User: What surface does this nanobody cover on its target, a bacterial calcium-binding protein?

Target: MIDEAVVDCYNESEQAMGLFTMIEESLSLPFPITIFGVQVTVEAVRQNDTGEVVAVCTRGRERQNIPIVDLPLPTPRPKGAEWIEAYRRWARGR

Starting nanobody: QVQLVESGGGLVQAGGSLRLSCTASGYTSDIRLMAWYRQAPGKERELVAAILFGGYTFYADSVKGRFTISRDNTKNTVSLQMDSLKPEDTAVYYCNAMRIGPGDGEPEQFWGQGTQVTVSS

A model of the two together, with the target as the first chain:
């Protein structure tokens, strides 16, 4: 999975973009998560200014971008979540 | 395999301040989320504040502007600065930590034993 996402990538920035592209194409959105006993909705994924993949999370009127490496995934996980796992392994292993 | 040790609870007058601290020890790999919960007699346990590895924070509406959560990722320590304390803040405060591996569906949670905070009028 990681190798598939980073084919023809020369550096970490391009590798992160490749993994982001796979997540964006594959992840079924939106989906709920429970964090600290509070339900929030993951509405979208983005790359921030430093190239990190973030989840756009909402709760009522509040909106917060949370790095996807820090986001608990629900059980059962949404379709395409395997690409989130691939991104986390890549990000934590560098 | 993870132990959470809380400190800083006690008795304080309304309007006063306390600082709670909690340190995770043992196998602390991938502790990405830390939080404080509280439970008052006869009530359900509720989130007070939470902080992610990257510094993102959540607060219960009842404590916004009065409480501040912070963490030291190198020591796996989370702290809760509690200012302008009210009698309604009286509860047992529990430290919580969550391990989030890179894989799917398996966050582990760990809980401290709790520390009593009593706010007298």
């Amino acid at each position: 999975m990681i190798d598939e996402a980073v084919v023809d990538c020369y550096n970490e920035s391009e590798q992160a973009m490749g993994l982001f592209t796979m997540i964006e194409e594959s992840l079924s959105l939106p989906f709920p998560i429970t964090i600290f006993g509070v339900q929030v909705t993951v509405e979208a994924v983005r790359q921030n200014d430093t190239g990190e993949v973030v989840a756009v999370c909402t709760r009522g009127r509040e909106r917060q971008n949370i790095p996807i490496v820090d986001l608990p995934l629900p059980t059962p996980r949404p379709k395409g979540a395997e690409w989130i796992e691939a991104y986390r392994r890549w990000a934590r292993g560098r | 395999q993870v132990q959470l040790v809380e400190s800083g609870g006690g008795l304080v007058q309304a309007g006063g301040s306390l600082r709670l601290s909690c340190t995770a020890s043992g196998y602390t790999s991938d502790i990405r989320l830390m939080a404080w919960y509280r439970q008052a007699p006869g009530k359900e346990r509720e989130l007070v504040a939470a902080i992610l590895f990257g510094g993102y924070t959540f607060y219960a509406d009842s404590v916004k502007g009065r409480f501040t959560i912070s963490r030291d990722n190198t020591k796996n320590t989370v702290s809760l600065q509690m200012d302008s304390l009210k009698p309604e803040d009286t509860a047992v405060y529990y430290c919580n930590a969550m391990r989030i591996g890179p894989g799917d569906g398996e966050p582990e949670q760990f809980w401290g034993q709790g520390t009593q905070v009593t706010v007298s009028s």

Expert: It covers a hydrophobic patch around the target's Ile35, Phe36, Ile66 and Pro72, the acidic Asp70, and a basic flank including Arg77, Arg88 and Arg92. Numbering is sequential along each chain, not an antibody scheme. All structures and binding effects here come from computation rather than measurement. Each mutant is compared with the parent, the best design so far.

User: What does P107K in CDR3 do?

Expert: Predicted affinity is about the same, so the parent stays. Pro107 only grazes the target's Pro72, and lysine finds no lasting partner. The loop trades a salt bridge to the target's Arg77 for backbone hydrogen bonds, perhaps an even exchange.

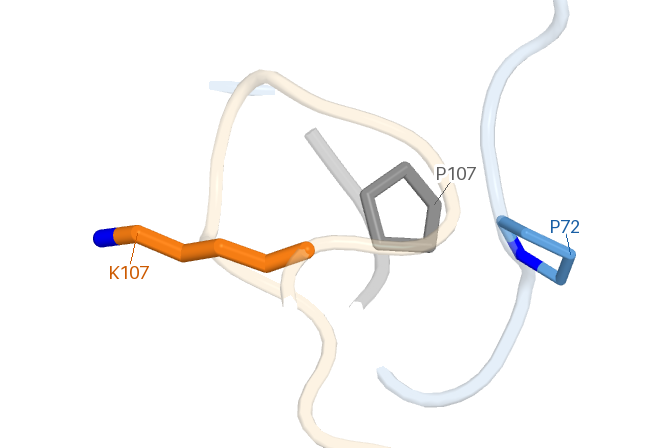
P107K beside the target's Pro72, with the old side chain gray, the new one orange and target residues blue. Throughout, dashed lines are the polar contacts of just the one model drawn; the text follows the consensus of the predictions, so the two can differ.

User: And R32I+F53P, in CDR1 and CDR2?

Expert: The pair is predicted to be severely damaging. Arg32 forms a salt bridge with the target's Asp70, which Phe53 just brushes, and the mutant has no reliable placement. Losing the charge pair or constraining CDR2 with proline could each be responsible.

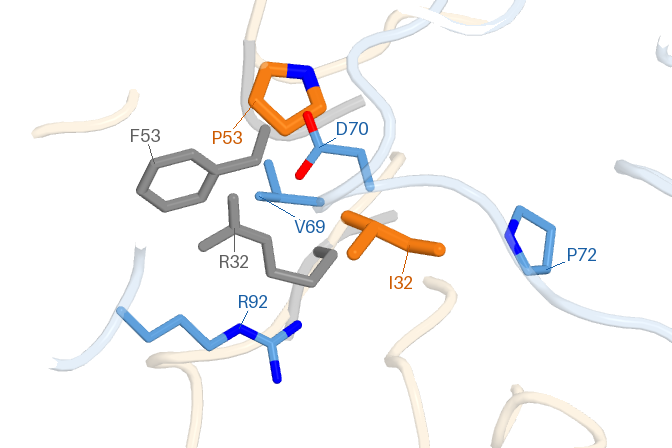
R32I+F53P near the target's Asp70 and Arg92.

User: What about L33M in CDR1?

Expert: Predicted affinity is lower. Methionine keeps leucine's contacts with the target's Ile35 and Phe36 and also reaches Pro72. Contacts alone don't explain the loss, though a longer, more flexible side chain may fit less well.

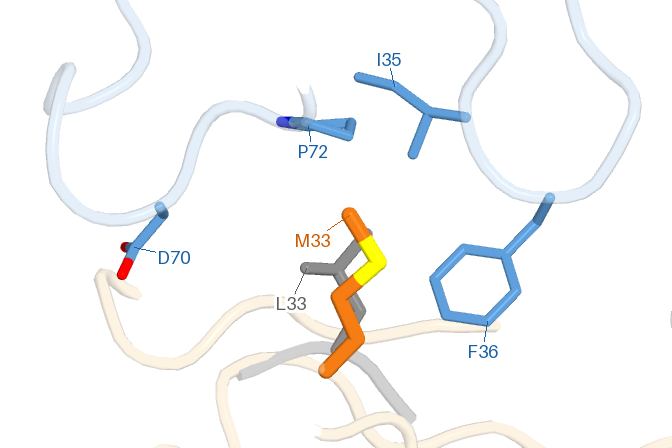
L33M with the target's Ile35, Phe36 and Pro72.

User: How does P102Q in CDR3 fare?

Expert: It is expected to be a weaker binder. Pro102 rests against Arg88 and Arg89 on a target helix, while glutamine settles on nothing. Proline's rigidity may also help shape the loop.

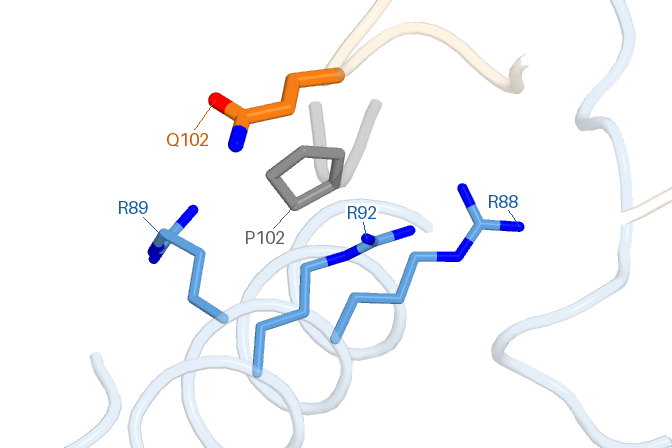
P102Q by the target's Arg88 and Arg89.

User: What happens with R32Y+P107I?

Expert: The predicted effect is strongly negative, and the binding position becomes uncertain. Tyrosine cannot reproduce arginine's salt bridge to the target's Asp70. That is the likelier cause, since position 107 tolerates lysine, but isoleucine there is untested alone.

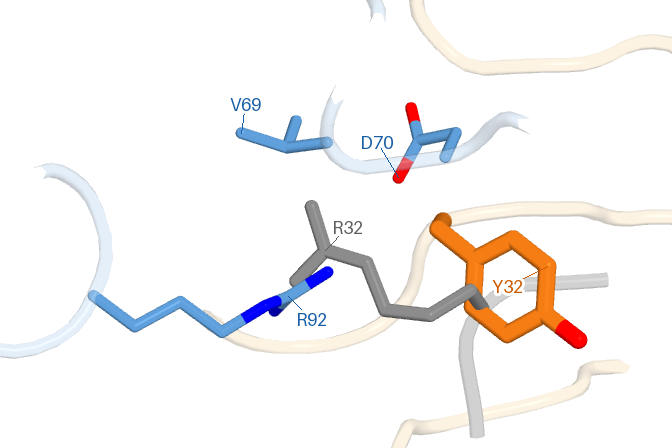
R32Y near the target's Asp70 and Arg92.

User: And D104T in CDR3?

Expert: It is predicted to be harmless, with no gain, so the parent stands. A backbone hydrogen bond to the target's Arg77 replaces the salt bridge with it, suggesting that this charge pair is dispensable.

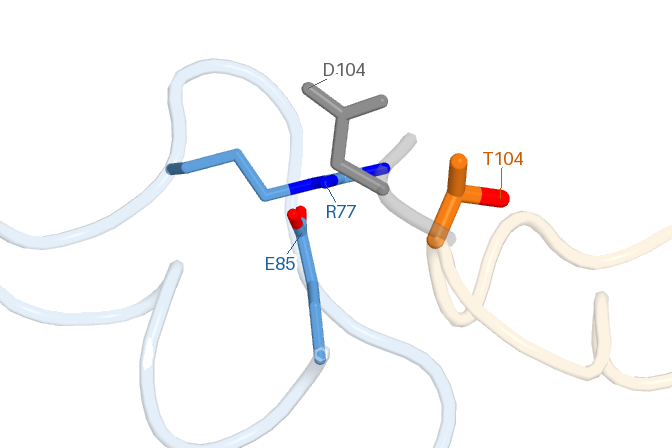
D104T with the target's Arg77 and Glu85.

User: What does L52N do in CDR2?

Expert: Predicted affinity is far lower. Leucine lies against the target's Asp70, and with asparagine no dependable complex emerges. A small polar amide probably suits the neighboring hydrophobic patch poorly.

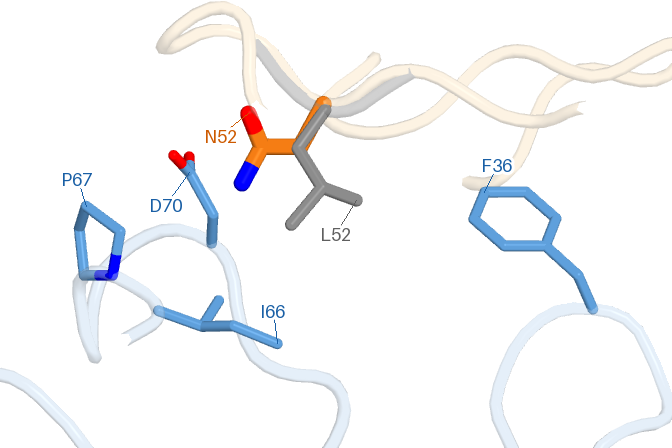
L52N, overlaid on the parent's pose, near the target's Phe36, Ile66 and Asp70.

User: How about L33F?

Expert: This is predicted to be very harmful. Leucine nestles against the target's Ile35 and Phe36, whereas the mutant cannot be placed with confidence. The ring may be too bulky for that space.

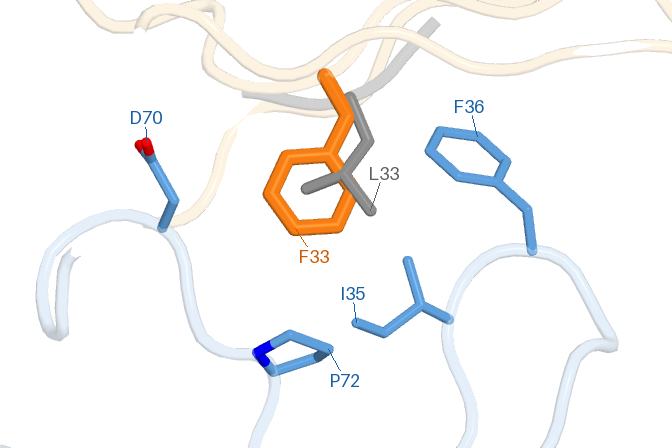
L33F by the target's Ile35 and Phe36.

User: And L52F?

Expert: Predicted affinity is higher, and this mutant becomes the parent. Phenylalanine keeps leucine's contact with the target's Asp70 and extends to Ile66. Its broad nonpolar face plausibly covers more of the patch.

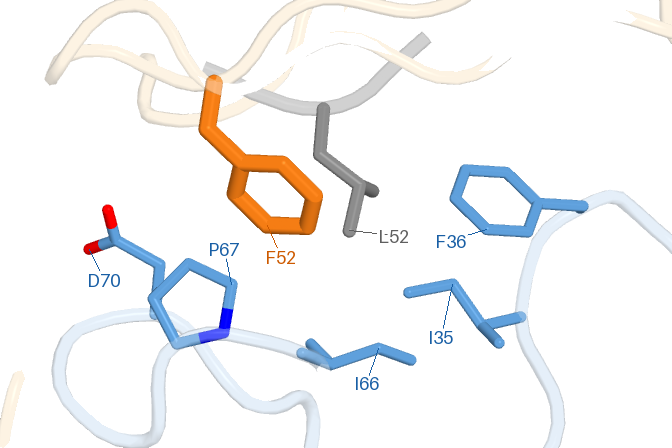
L52F with the target's Phe36, Ile66 and Asp70.

User: What comes of Y56Q+I100V, in CDR2 and CDR3?

Expert: The pair is predicted to be advantageous, and both changes carry forward. In the parent, Tyr56 hydrogen-bonds to the target's Asn48 and Glu52 and touches Pro67; glutamine lies against Ile66 and Pro67. Val100 touches the target's Pro72 where isoleucine meets Asp70, keeping the backbone hydrogen bond to Arg92. The binder's Gly54 and Thr57 gain backbone hydrogen bonds to the target's Asp70 and Gln64. Neither change can be credited alone.

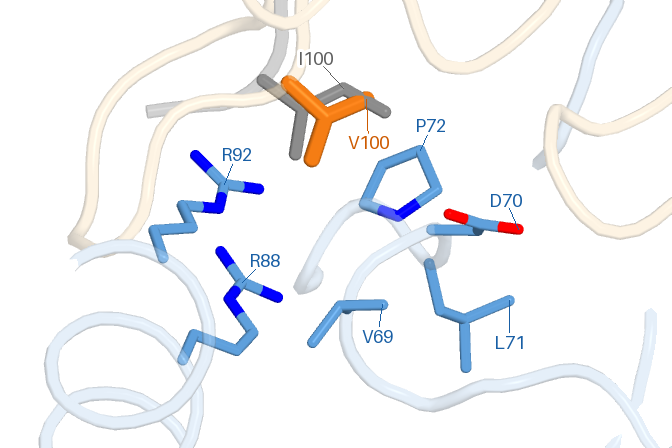
I100V among the target's Asp70, Pro72 and Arg92.

User: What does V100M do?

Expert: It is expected to be a much weaker binder. Valine's contact with the target's Pro72 and backbone bond to Arg92 give way to glancing contacts with Val69 and Arg92. The binder's Gly54 and Gly101 also lose hydrogen bonds, so the longer side chain may dislodge the loops.

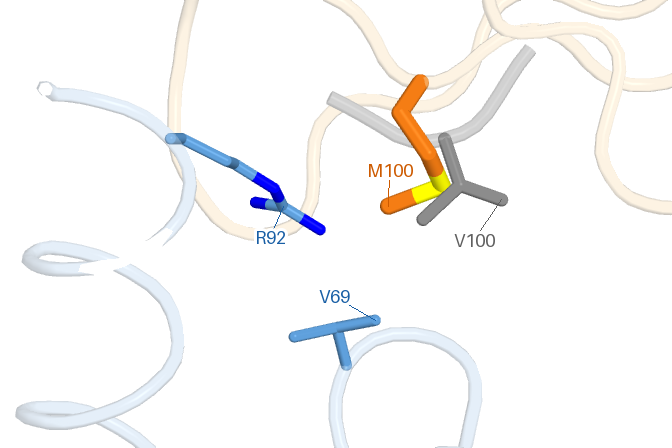
V100M near the target's Val69 and Arg92, with the parent overlaid on the mutant's pose.

User: And F53Y+V100I?

Expert: The predicted effect is negative. Tyrosine, like phenylalanine, only skims the target's Asp70. Isoleucine keeps valine's contacts and adds the target's Leu71. The contacts offer no clear cause, and either change could be responsible.

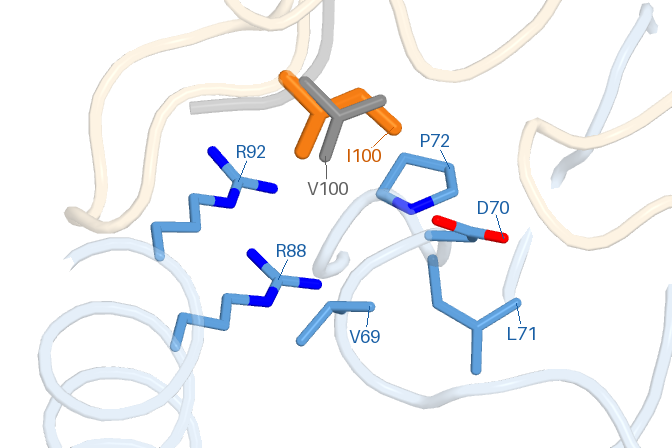
V100I with the target's Leu71, Pro72 and Arg92.

User: How does L33I fare?

Expert: The change is predicted to be helpful and joins the parent. Leucine and isoleucine both touch the target's Phe36 and Pro72 here, so their partners don't explain it. Isoleucine's compact, beta-branched shape may fit more snugly.

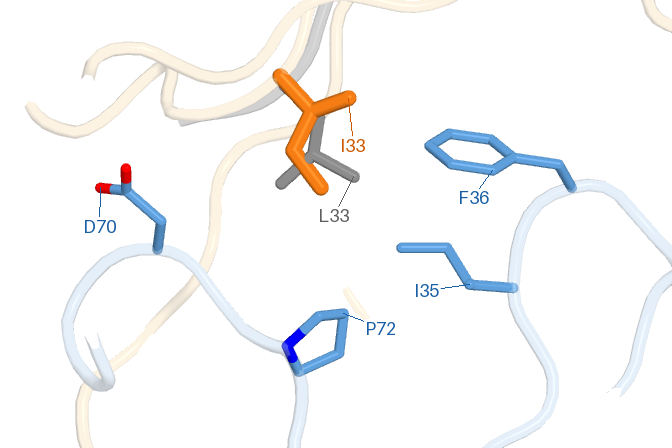
L33I by the target's Phe36 and Pro72.

User: What about D104V?

Expert: It is predicted to be tolerated without benefit, and is not kept. Valine retains aspartate's contacts with the target's Leu73 and Arg77 but loses a backbone hydrogen bond to Thr75. Again, the charge appears unnecessary.

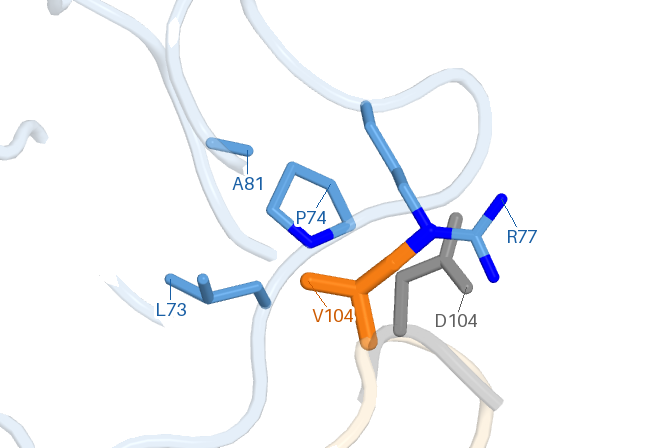
D104V near the target's Leu73 and Arg77.

User: And F52R+V100A?

Expert: Predicted affinity is much lower, with no trustworthy pose. The parent's Phe52 spans the target's Ile35, Phe36, Ile66, Asp70 and Leu71, while Val100 touches Asp70 and Pro72. Arginine brings charge into a largely nonpolar site and alanine offers less surface, so either could contribute.

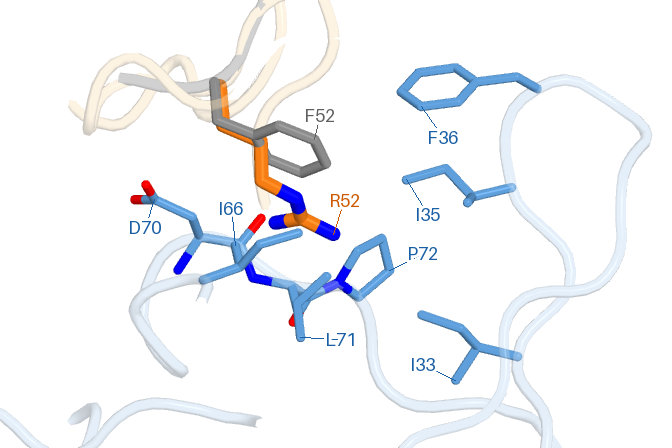
F52R, overlaid on the parent's pose, among the target's Phe36, Ile66, Asp70 and Leu71.

User: What does Q56T do?

Expert: It is predicted to be harmful. Glutamine hydrogen-bonds to the backbone of the target's Asn65 and touches Ile66; threonine meets only Pro67. The binder's Gly54 and Thr57 lose their backbone bonds too. Threonine is probably too short to secure CDR2 along this strand.

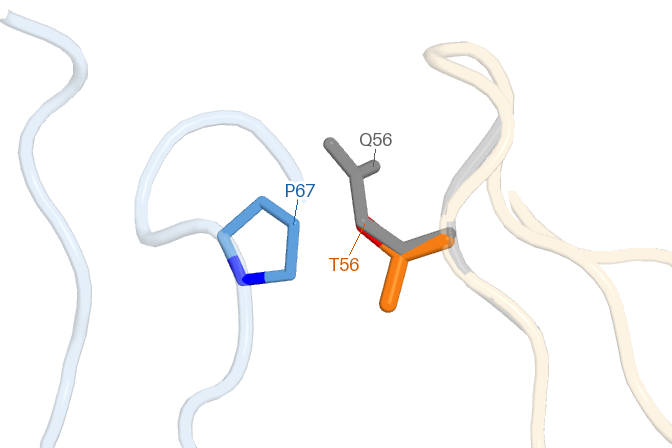
Q56T by the target's Pro67, with the parent overlaid on the mutant's pose.

User: How about F52I?

Expert: The mutant is expected to be a weaker binder. Isoleucine touches the target's Pro67 and Asp70, giving up phenylalanine's reach to Ile35, Phe36, Ile66 and Leu71. Being hydrophobic seems insufficient without the ring's breadth.

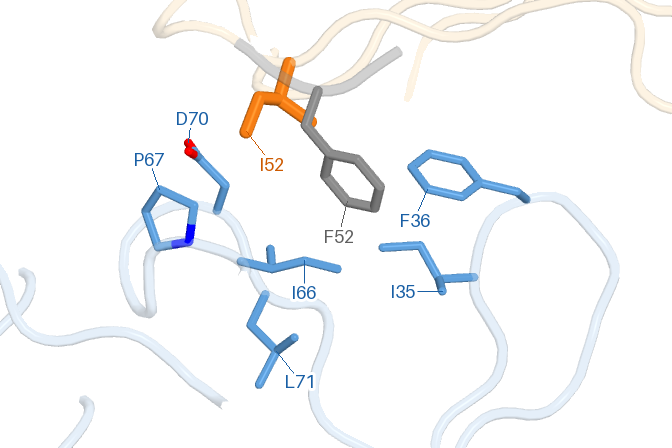
F52I with the target's Phe36, Ile66, Pro67 and Asp70.

User: And D30V+R32Q in CDR1?

Expert: The predicted effect is sharply negative, leaving the binder's placement unresolved. Asp30 pairs with the target's Arg92, and Arg32 with its Asp70. Neutral replacements can form neither salt bridge, though their separate costs are unknown.

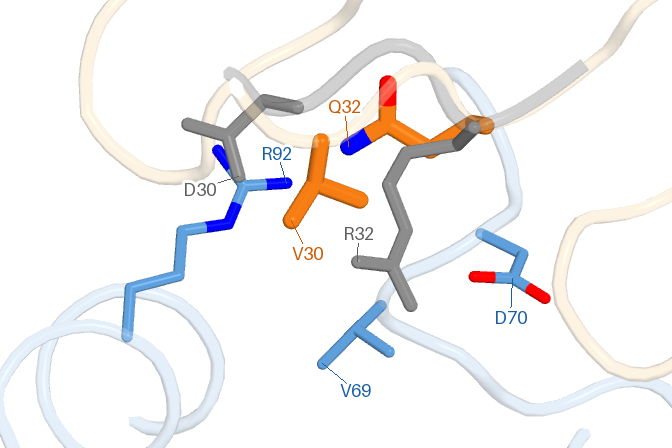
D30V+R32Q, overlaid on the parent's pose, near the target's Asp70 and Arg92.

User: Which design is best overall?

Expert: The one carrying L33I+L52F+Y56Q+I100V. Its predicted affinity is far higher than the starting nanobody's, and its interface is modelled with confidence.

Final nanobody: QVQLVESGGGLVQAGGSLRLSCTASGYTSDIRIMAWYRQAPGKERELVAAIFFGGQTFYADSVKGRFTISRDNTKNTVSLQMDSLKPEDTAVYYCNAMRVGPGDGEPEQFWGQGTQVTVSS

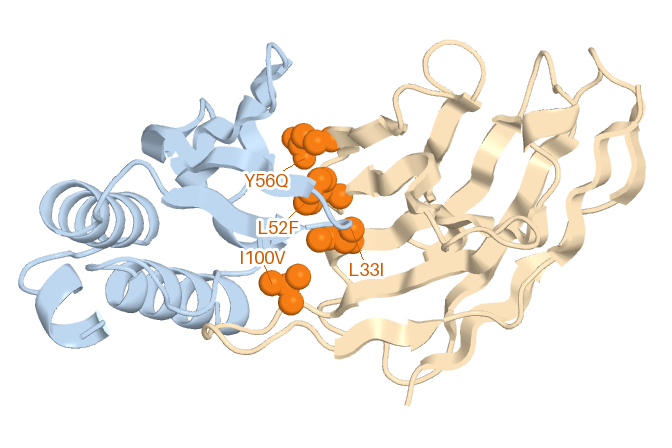
The final complex, with the target pale blue, the binder pale orange and side chains that differ from the start as orange spheres.

User: So what does this target want from a binder?

Expert: The predictions favor well-fitted nonpolar side chains on its hydrophobic patch: a broad aromatic at binder position 52, isoleucine at 33 and compact valine at 100. Glutamine at 56 suits the target's strand at Asn65, although it and Val100 arrive together, and Pro102 suits the helix at Arg88 and Arg89.

They also favor keeping the binder's Arg32 opposite Asp70 and its Asp30 opposite Arg92, although those are only ever changed in pairs. Binder positions 104 and 107 appear permissive. The changes to avoid are polar or smaller side chains at 52, methionine or phenylalanine at 33, methionine at 100, threonine at 56 and glutamine at 102.